# Substitutions in a nanobody designed against a VOC family protein

The target was a VOC family protein from Alphaproteobacteria.

Target sequence: MTAGLGRLILYTHRLEATAAFYSRYFGYEVHRQDGDRIVELRPPASGAVLMLHPAAKGQRQGQSLVKLVFDVKDVEAFCAAAKADGLTFGPIHKAEGYLFANAKDPSGNSISVSSRAFAQGSEKAG

Starting nanobody, numbered sequentially: DVQLVESGGGLVQPGGSLRLSCAASESILPGNNMAWYRQGPGEQRELVAVITIRGKTAYADSVKGRFTISRDNAKNMVYLLMSNLRPEDTAVYYCNRLNYDPWGQGTQVTVSS

This is the structural model for those sequences.
């Protein structure tokens, strides 16, 4: 048995806006505990928990070299639905056997939606 | 598993109208975005229309102004009203939660003189 990546901590000055973003566009459940500065964003099905932590006063947004990639089967449909609901992704890029598109969350973190996980050759693995 | 059953297809003349229905098994809840797709002979399945949880809609350019997607959450139904149909609209039409569900049998629409 090996340890899995269970949680990602996102330091943010925009905690409430960022929580609302992931809830609205990706279906995350927002969980708070009394006395806790952290907001947990639990995924609707599977995947790592996103933890929103208040950033230190000197810590600037968008400085991470990390991108959050969300696996979606139909990038075009996802982006069309998101746009109708107020989030415009950048252009849809065509890669070898899959599509992806980029955006930023309210904290300036880079995100993508990508069908790479479902590309021919890997899609049937489940 | 959610089952989505499409109906309302048929043979129609160019310029005609048709209303497709999508009935979900009981597990489709008002918390889902819904879409219609279509697949013509020898073609890949393509997105036709989307309706979001909040009721916003988007359409493929080829059908914009002619097709209207709607939903009735109380009846667990999604609809596609198609008007001014053209031969190139001939396809099997499917509804789906943005490709999250297994594809059903679809409903055939044939636009022909």
């Amino acid at each position: 048995m090996t340890a899995g990546l269970g949680r990602l901590i996102l330091y943010t000055h925009r905690l409430e806006a960022t929580a609302a973003f992931y809830s609205r566009y990706f279906g995350y459940e927002v969980h708070r505990q009394d006395g806790d500065r952290i907001v947990e964003l639990r995924p609707p099905a599977s995947g790592a928990v996103l933890m929103l932590h208040p950033a230190a006063k000197g810590q600037r947004q968008g400085q991470s070299l990390v991108k959050l990639v969300f696996d979606v089967k139909d990038v075009e449909a996802f982006c069309a639905a998101a746009k109708a609901d107020g989030l415009t992704f950048g252009p849809i890029h065509k890669a070898e056997g899959y599509l992806f598109a980029n955006a930023k969350d309210p904290s300036g973190n880079s995100i993508s939606v990508s069908s790479r996980a479902f590309a021919q050759g890997s899609e049937k693995a489940g | 598993d959610v089952q989505l059953v499409e109906s309302g297809g048929g043979l129609v003349q160019p310029g005609g109208s048709l209303r497709l229905s999508c009935a979900a098994s009981e597990s489709i809840l008002p918390g889902n975005n819904m879409a219609w797709y279509r697949q013509g002979p020898g073609e890949q399945r393509e997105l036709v229309a989307v309706i979001t949880i909040r009721g916003k809609t988007a359409y493929a350019d080829s059908v914009k102004g002619r097709f209207t997607i709607s939903r009735d959450n109380a009846k667990n139904m999604v609809y596609l009203l198609m008007s001014n149909l053209r031969p190139e609209d001939t396809a099997v039409y499917y509804c789906n939660r943005l490709n999250y569900d297994p594809w059903g049998q679809g409903t055939q629409v044939t636009v022909s003189s």

All structures and binding effects described here were predicted by computation rather than measured.

## V to H at position 50

The binder's V50, in CDR2, packed against A81 on a target helix. Histidine here was predicted to disfavor binding strongly relative to the starting design, which served as the first reference. No reliable pose emerged, perhaps because a polar ring fitted poorly against alanine's small methyl group.

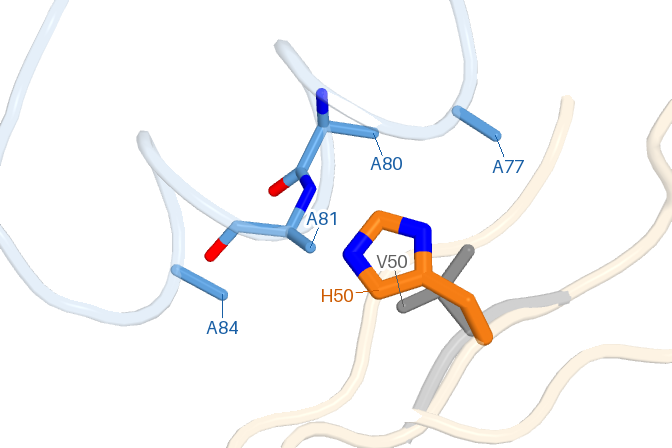
V to H at position 50 on the reference pose, near A77, A80, A81 and A84, with the old side chain gray, the new orange and target residues blue. Here and below, any dashes link polar atoms that lie close in one sampled model; the text counts only contacts that most of the models share.

## N to H at position 33 and L to V at position 98

N33 in CDR1 only grazed the target's A81, while L98 in CDR3 rested on its A77. In this mutant, modelled binding was about as strong as in the reference, which was retained. H33 packed against A81, V98 still reached A77, and the binder's N99 gained hydrogen bonds to the target backbone at K73 and D74. These gains may have offset the smaller side chain at 98.

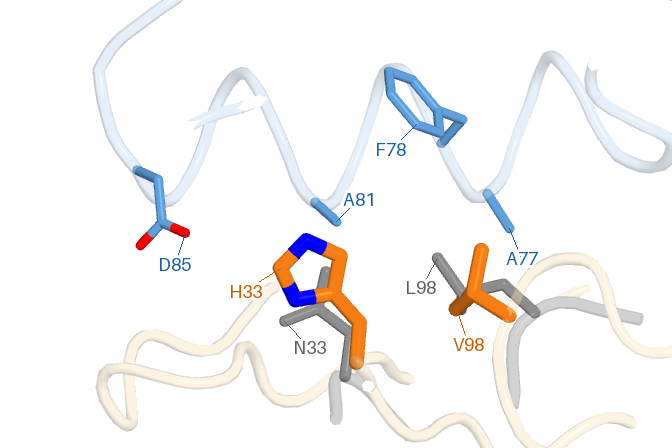
Substitutions at 33 and 98, near the target's A77, F78 and A81.

## K to P at position 56 and N to F at position 99

K56 in CDR2 lay against the target's A84, and N99 in CDR3 against its loop residue K73. After these substitutions, predicted affinity was far lower. The complex could not be modelled reliably. Proline may have distorted CDR2, or phenylalanine may have crowded the target loop.

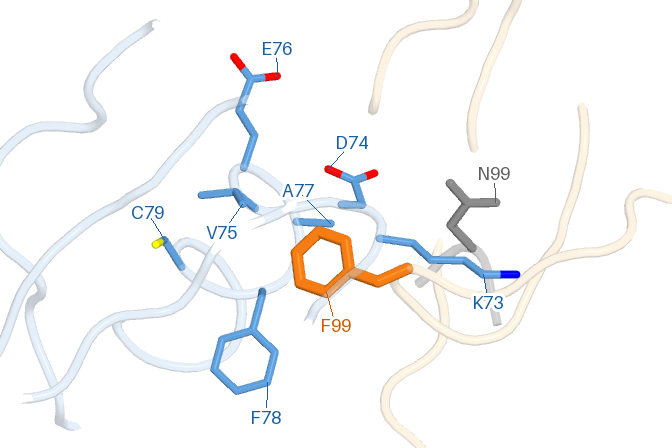
N to F at position 99 on the reference pose, near the target's K73 and D74.

## T to I at position 52

T52 in CDR2 packed on the target's A81. Isoleucine pushed predicted binding downward and left the pose uncertain. The site may have needed threonine's hydroxyl, its small size, or both.

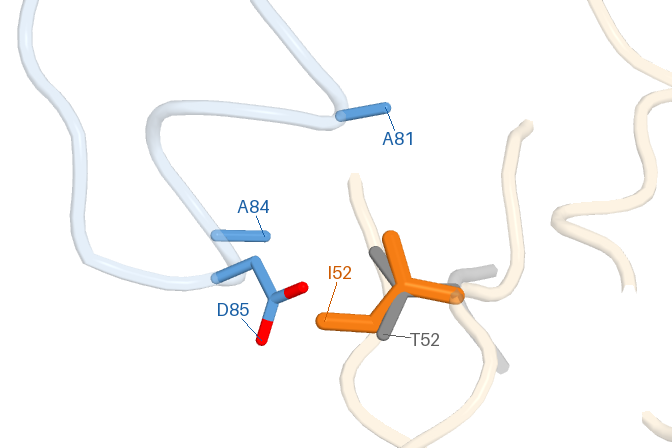
T to I at position 52, near the target's A81, A84 and D85.

## V to K at position 50 and L to H at position 98

The binder's V50 and L98 covered the target's A81 and A77, respectively. The predicted verdict on this pair was much worse binding. No dependable pose was found. Both substitutions brought polar groups to a nonpolar surface, where shedding water would probably go uncompensated.

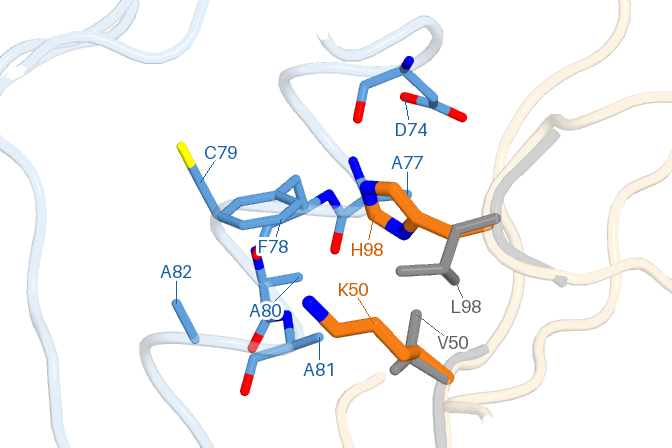
Substitutions at 50 and 98 on the reference pose, near the target's A77, F78 and A81.

## L to F at position 98

The binder's L98 touched only A77 of the target. Of the reference and this mutant, the mutant was by far the better predicted binder, and it became the new reference. F98 spanned the target's A77, F78 and A81. The binder's L47 also gained packing on E76, and its V50 on A77 and A80. The broad, nonpolar ring probably filled space that leucine had left open and seated the nanobody more closely along the helix.

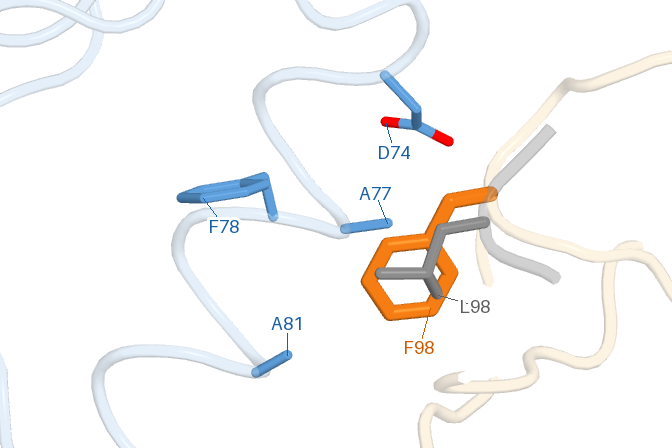
L to F at position 98, near the target's A77, F78 and A81.

## R to F at position 54 and N to H at position 99

R54 in CDR2 formed a salt bridge with the target's D85 and packed against its like-charged R24. The binder's N99 hydrogen-bonded to the backbone of K73. Together, the substitutions were predicted to disfavor binding heavily. The pose was unresolved. Losing the salt bridge may have outweighed any relief of charge repulsion, though histidine could also have been responsible.

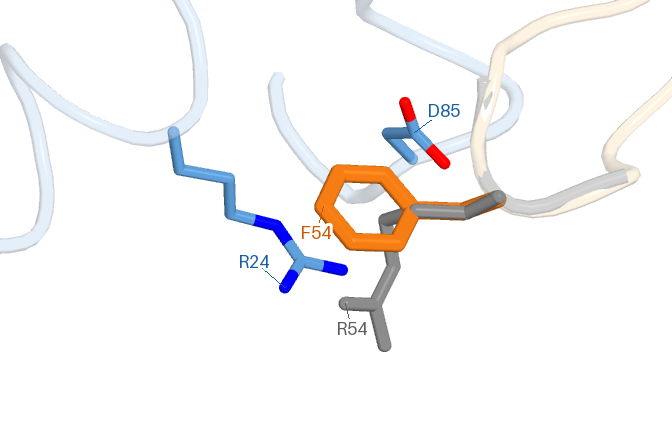
R to F at position 54 on the reference pose, near the target's R24 and D85.

## T to L at position 52 and N to E at position 99

In the reference, T52 now hydrogen-bonded to the target's D85 besides packing on A81, and N99 bonded to the backbone of K73. In this mutant, computed binding was much weaker. No trustworthy pose was obtained. Leucine lacked the hydroxyl, and glutamate may have been too long for the loop site.

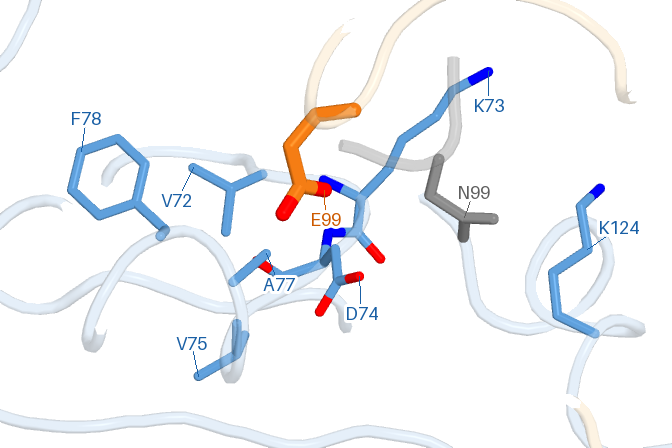
N to E at position 99 on the reference pose, near the target's V72, K73 and D74.

## K to R at position 56 and D to G at position 101

The binder's K56 rested on the target's A84, while D101 in CDR3 only brushed K73. After both changes, expected affinity fell sharply. The pose was uncertain, and these modest contacts did not explain the loss, although glycine may have loosened CDR3.

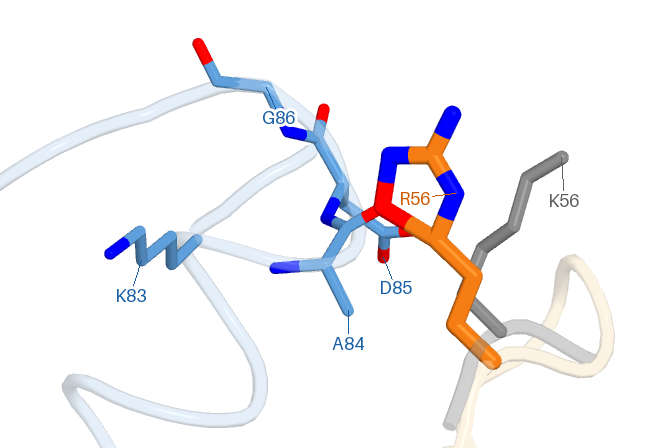
K to R at position 56, near the target's A84 and D85.

## T to V at position 52

The binder's T52 packed on the target's A81 and D85 and hydrogen-bonded to the latter. Valine drove predicted binding steeply downward. V52 kept the contact with A81 but lost D85. Because valine resembles threonine with a methyl in place of the hydroxyl, this mutant pointed to the hydrogen bond as important.

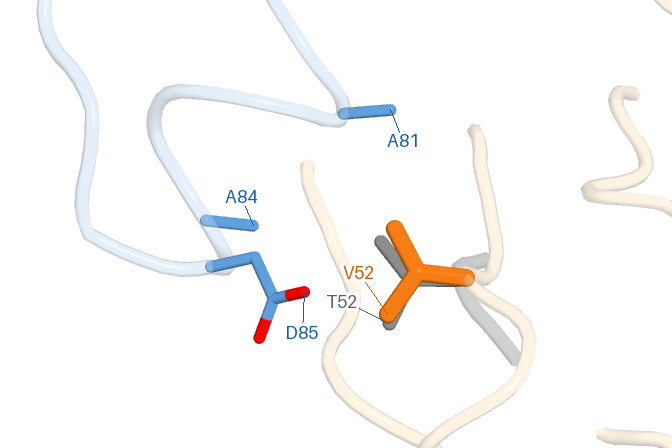
T to V at position 52, near the target's A81 and D85.

## F to V at position 98 and N to D at position 99

The binder's F98 covered the target's A77, F78 and A81, and N99 engaged K73. This mutant was judged a worse predicted binder. V98 reached only A77, and the binder's V50 lost that residue. D99 hydrogen-bonded to the backbone of K73 and D74, and the binder's D101 gained a salt bridge with K73. These polar gains apparently could not replace the lost helix packing.

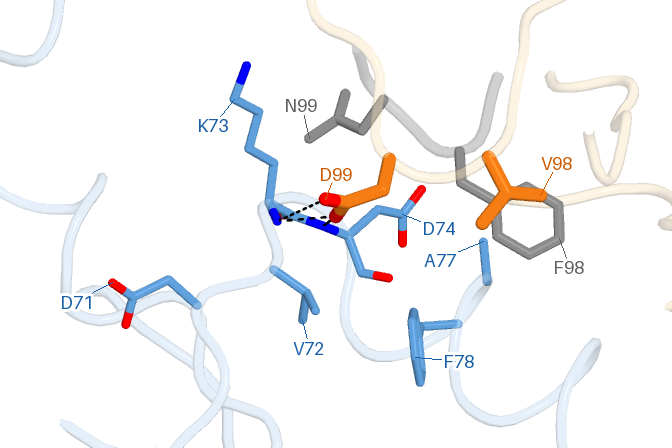
Substitutions at 98 and 99, with the reference laid onto the new pose, near the target's K73, D74, A77 and F78.

## V to W at position 50

The binder's V50 lay against the target's A77 and A80. Between the reference and the tryptophan mutant, the predictions strongly preferred the reference. The mutant had no credible pose. As with histidine and lysine, a larger side chain probably could not fit so close to the helix.

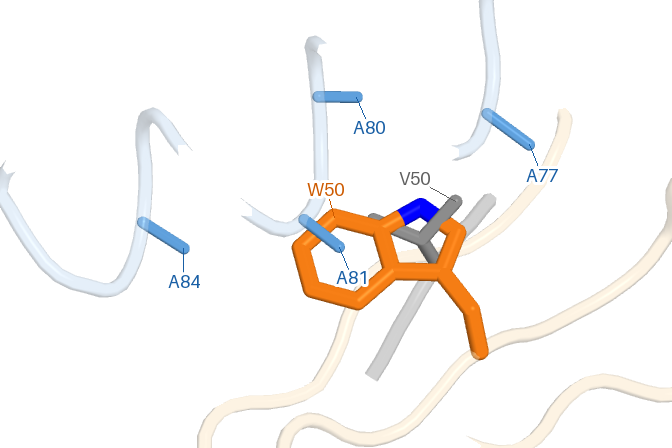
V to W at position 50 on the reference pose's target residues A77, A80, A81 and A84.

## N to Y at position 99 and Y to Q at position 100

Both CDR3 residues packed on the target's K73, and N99 also bonded to its backbone. The pair of substitutions was predicted to disfavor binding greatly. Y99 touched K73 and D74 without that hydrogen bond, and Q100 scarcely reached K73, although the binder's D101 formed a salt bridge with it. Bulk at 99 or loss of the ring at 100 may have been responsible.

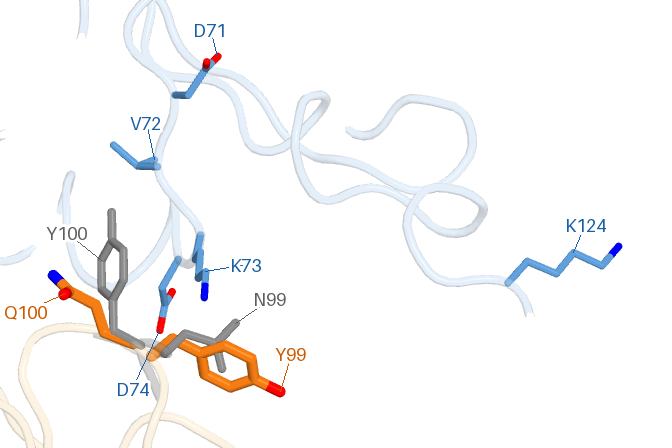
Substitutions at 99 and 100, near the target's V72, K73 and D74.

## T to G at position 52 and F to W at position 98

The binder's T52 bonded to the target's D85, while F98 covered A77, F78 and A81. In this mutant, modelled binding was far weaker than in the reference. No reliable pose emerged. Glycine removed the hydroxyl, which alone might have sufficed, so the effect of tryptophan remained unclear.

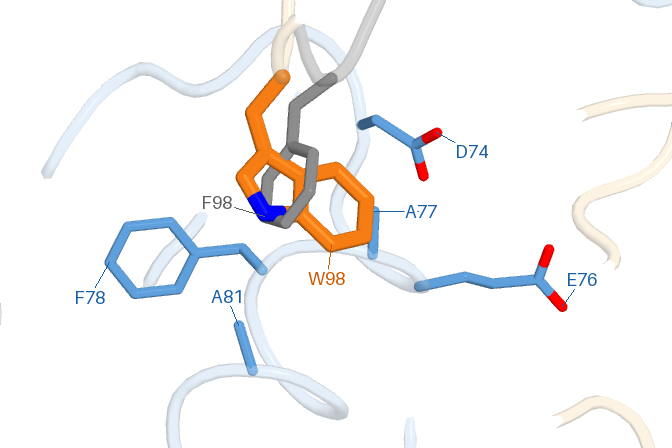
F to W at position 98 on the reference pose, near the target's A77, F78 and A81.

## K to N at position 56 and N to D at position 99

The binder's K56 packed on the target's A84, and N99 packed on K73 and bonded to its backbone. After these substitutions, predicted affinity was higher, and the mutant became the reference. N56 kept the packing and added hydrogen bonds to the backbone of A84 and to D85. D99 still packed on K73 without the backbone bond, and its charge may have complemented that lysine. The short amide seemed well suited to the helix end, but neither substitution was tested alone.

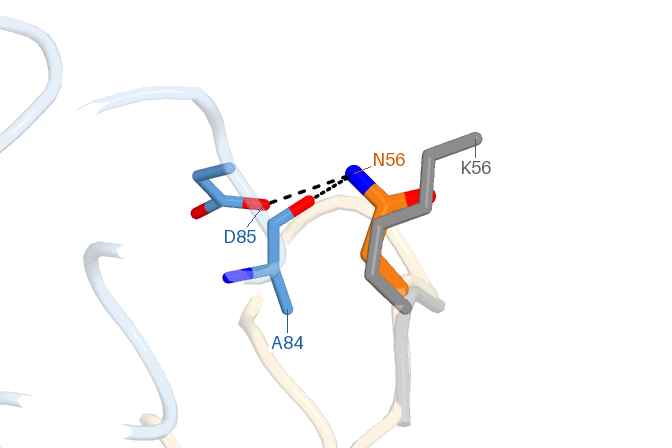
K to N at position 56, near the target's A84 and D85.

## N to L at position 56 and Y to F at position 100

The binder's N56 hydrogen-bonded to the target's A84 and D85, and Y100 lay against K73. This pair pushed predicted binding far downward, leaving no dependable pose. Leucine could not form asparagine's hydrogen bonds, though the missing tyrosine hydroxyl may also have mattered.

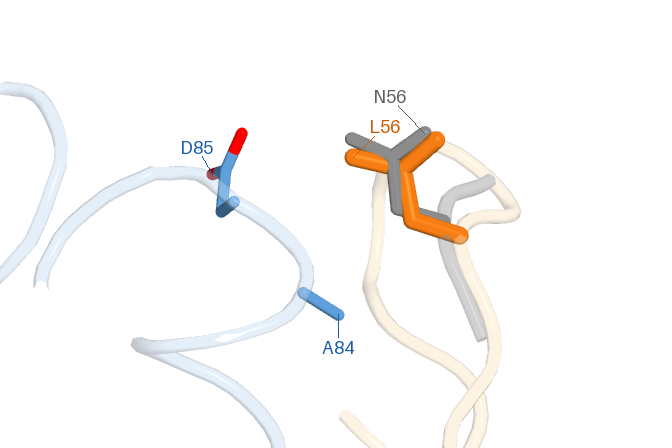
N to L at position 56, near the target's A84 and D85.

## F to Y at position 98

The binder's F98 packed against the target's A77, F78 and A81. The predicted verdict on tyrosine was much worse binding. Y98 touched the same residues, so the contacts did not explain the loss. Its hydroxyl may have been buried without a partner.

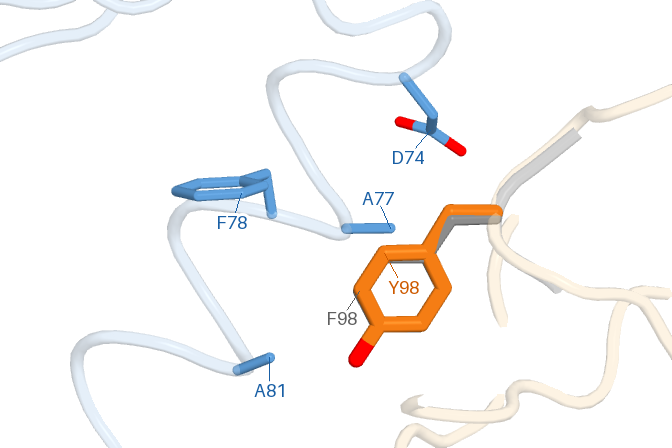
F to Y at position 98, near the target's D74, A77, F78 and A81.

## The final design and what the predictions favored

The best design carried L to F at position 98, K to N at position 56 and N to D at position 99. It was predicted to bind far better than the starting nanobody, with a confidently modelled interface.

Final sequence: DVQLVESGGGLVQPGGSLRLSCAASESILPGNNMAWYRQGPGEQRELVAVITIRGNTAYADSVKGRFTISRDNAKNMVYLLMSNLRPEDTAVYYCNRFDYDPWGQGTQVTVSS

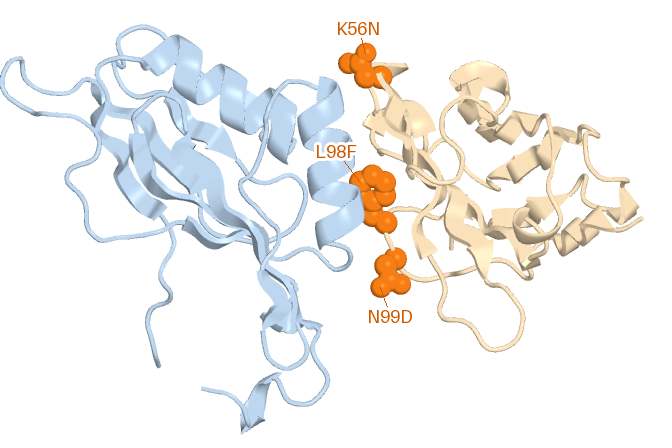
The final complex, with the target pale blue, the binder pale orange and side chains differing from the start as orange spheres.

The predictions favored close, nonpolar packing on the target's helix at A77, F78, A80 and A81. This meant a small valine at binder position 50 and phenylalanine at 98, accompanied by the framework's L47. Larger or polar residues at 50 and tyrosine at 98 were disfavored.

Around this core, they favored polar partners. Toward the target's A84 and D85, these were the binder's T52, whose hydroxyl appeared important, N56, and R54, which also bonded to the backbone of R24. At the target's loop, the binder's Y37 hydrogen-bonded to D74, while D99 and Y100 packed on K73. Short asparagine or aspartate suited position 99. Mutants with larger residues there, or with nonpolar residues at 54 or 56, all fared poorly in the predictions, though each also carried a second substitution.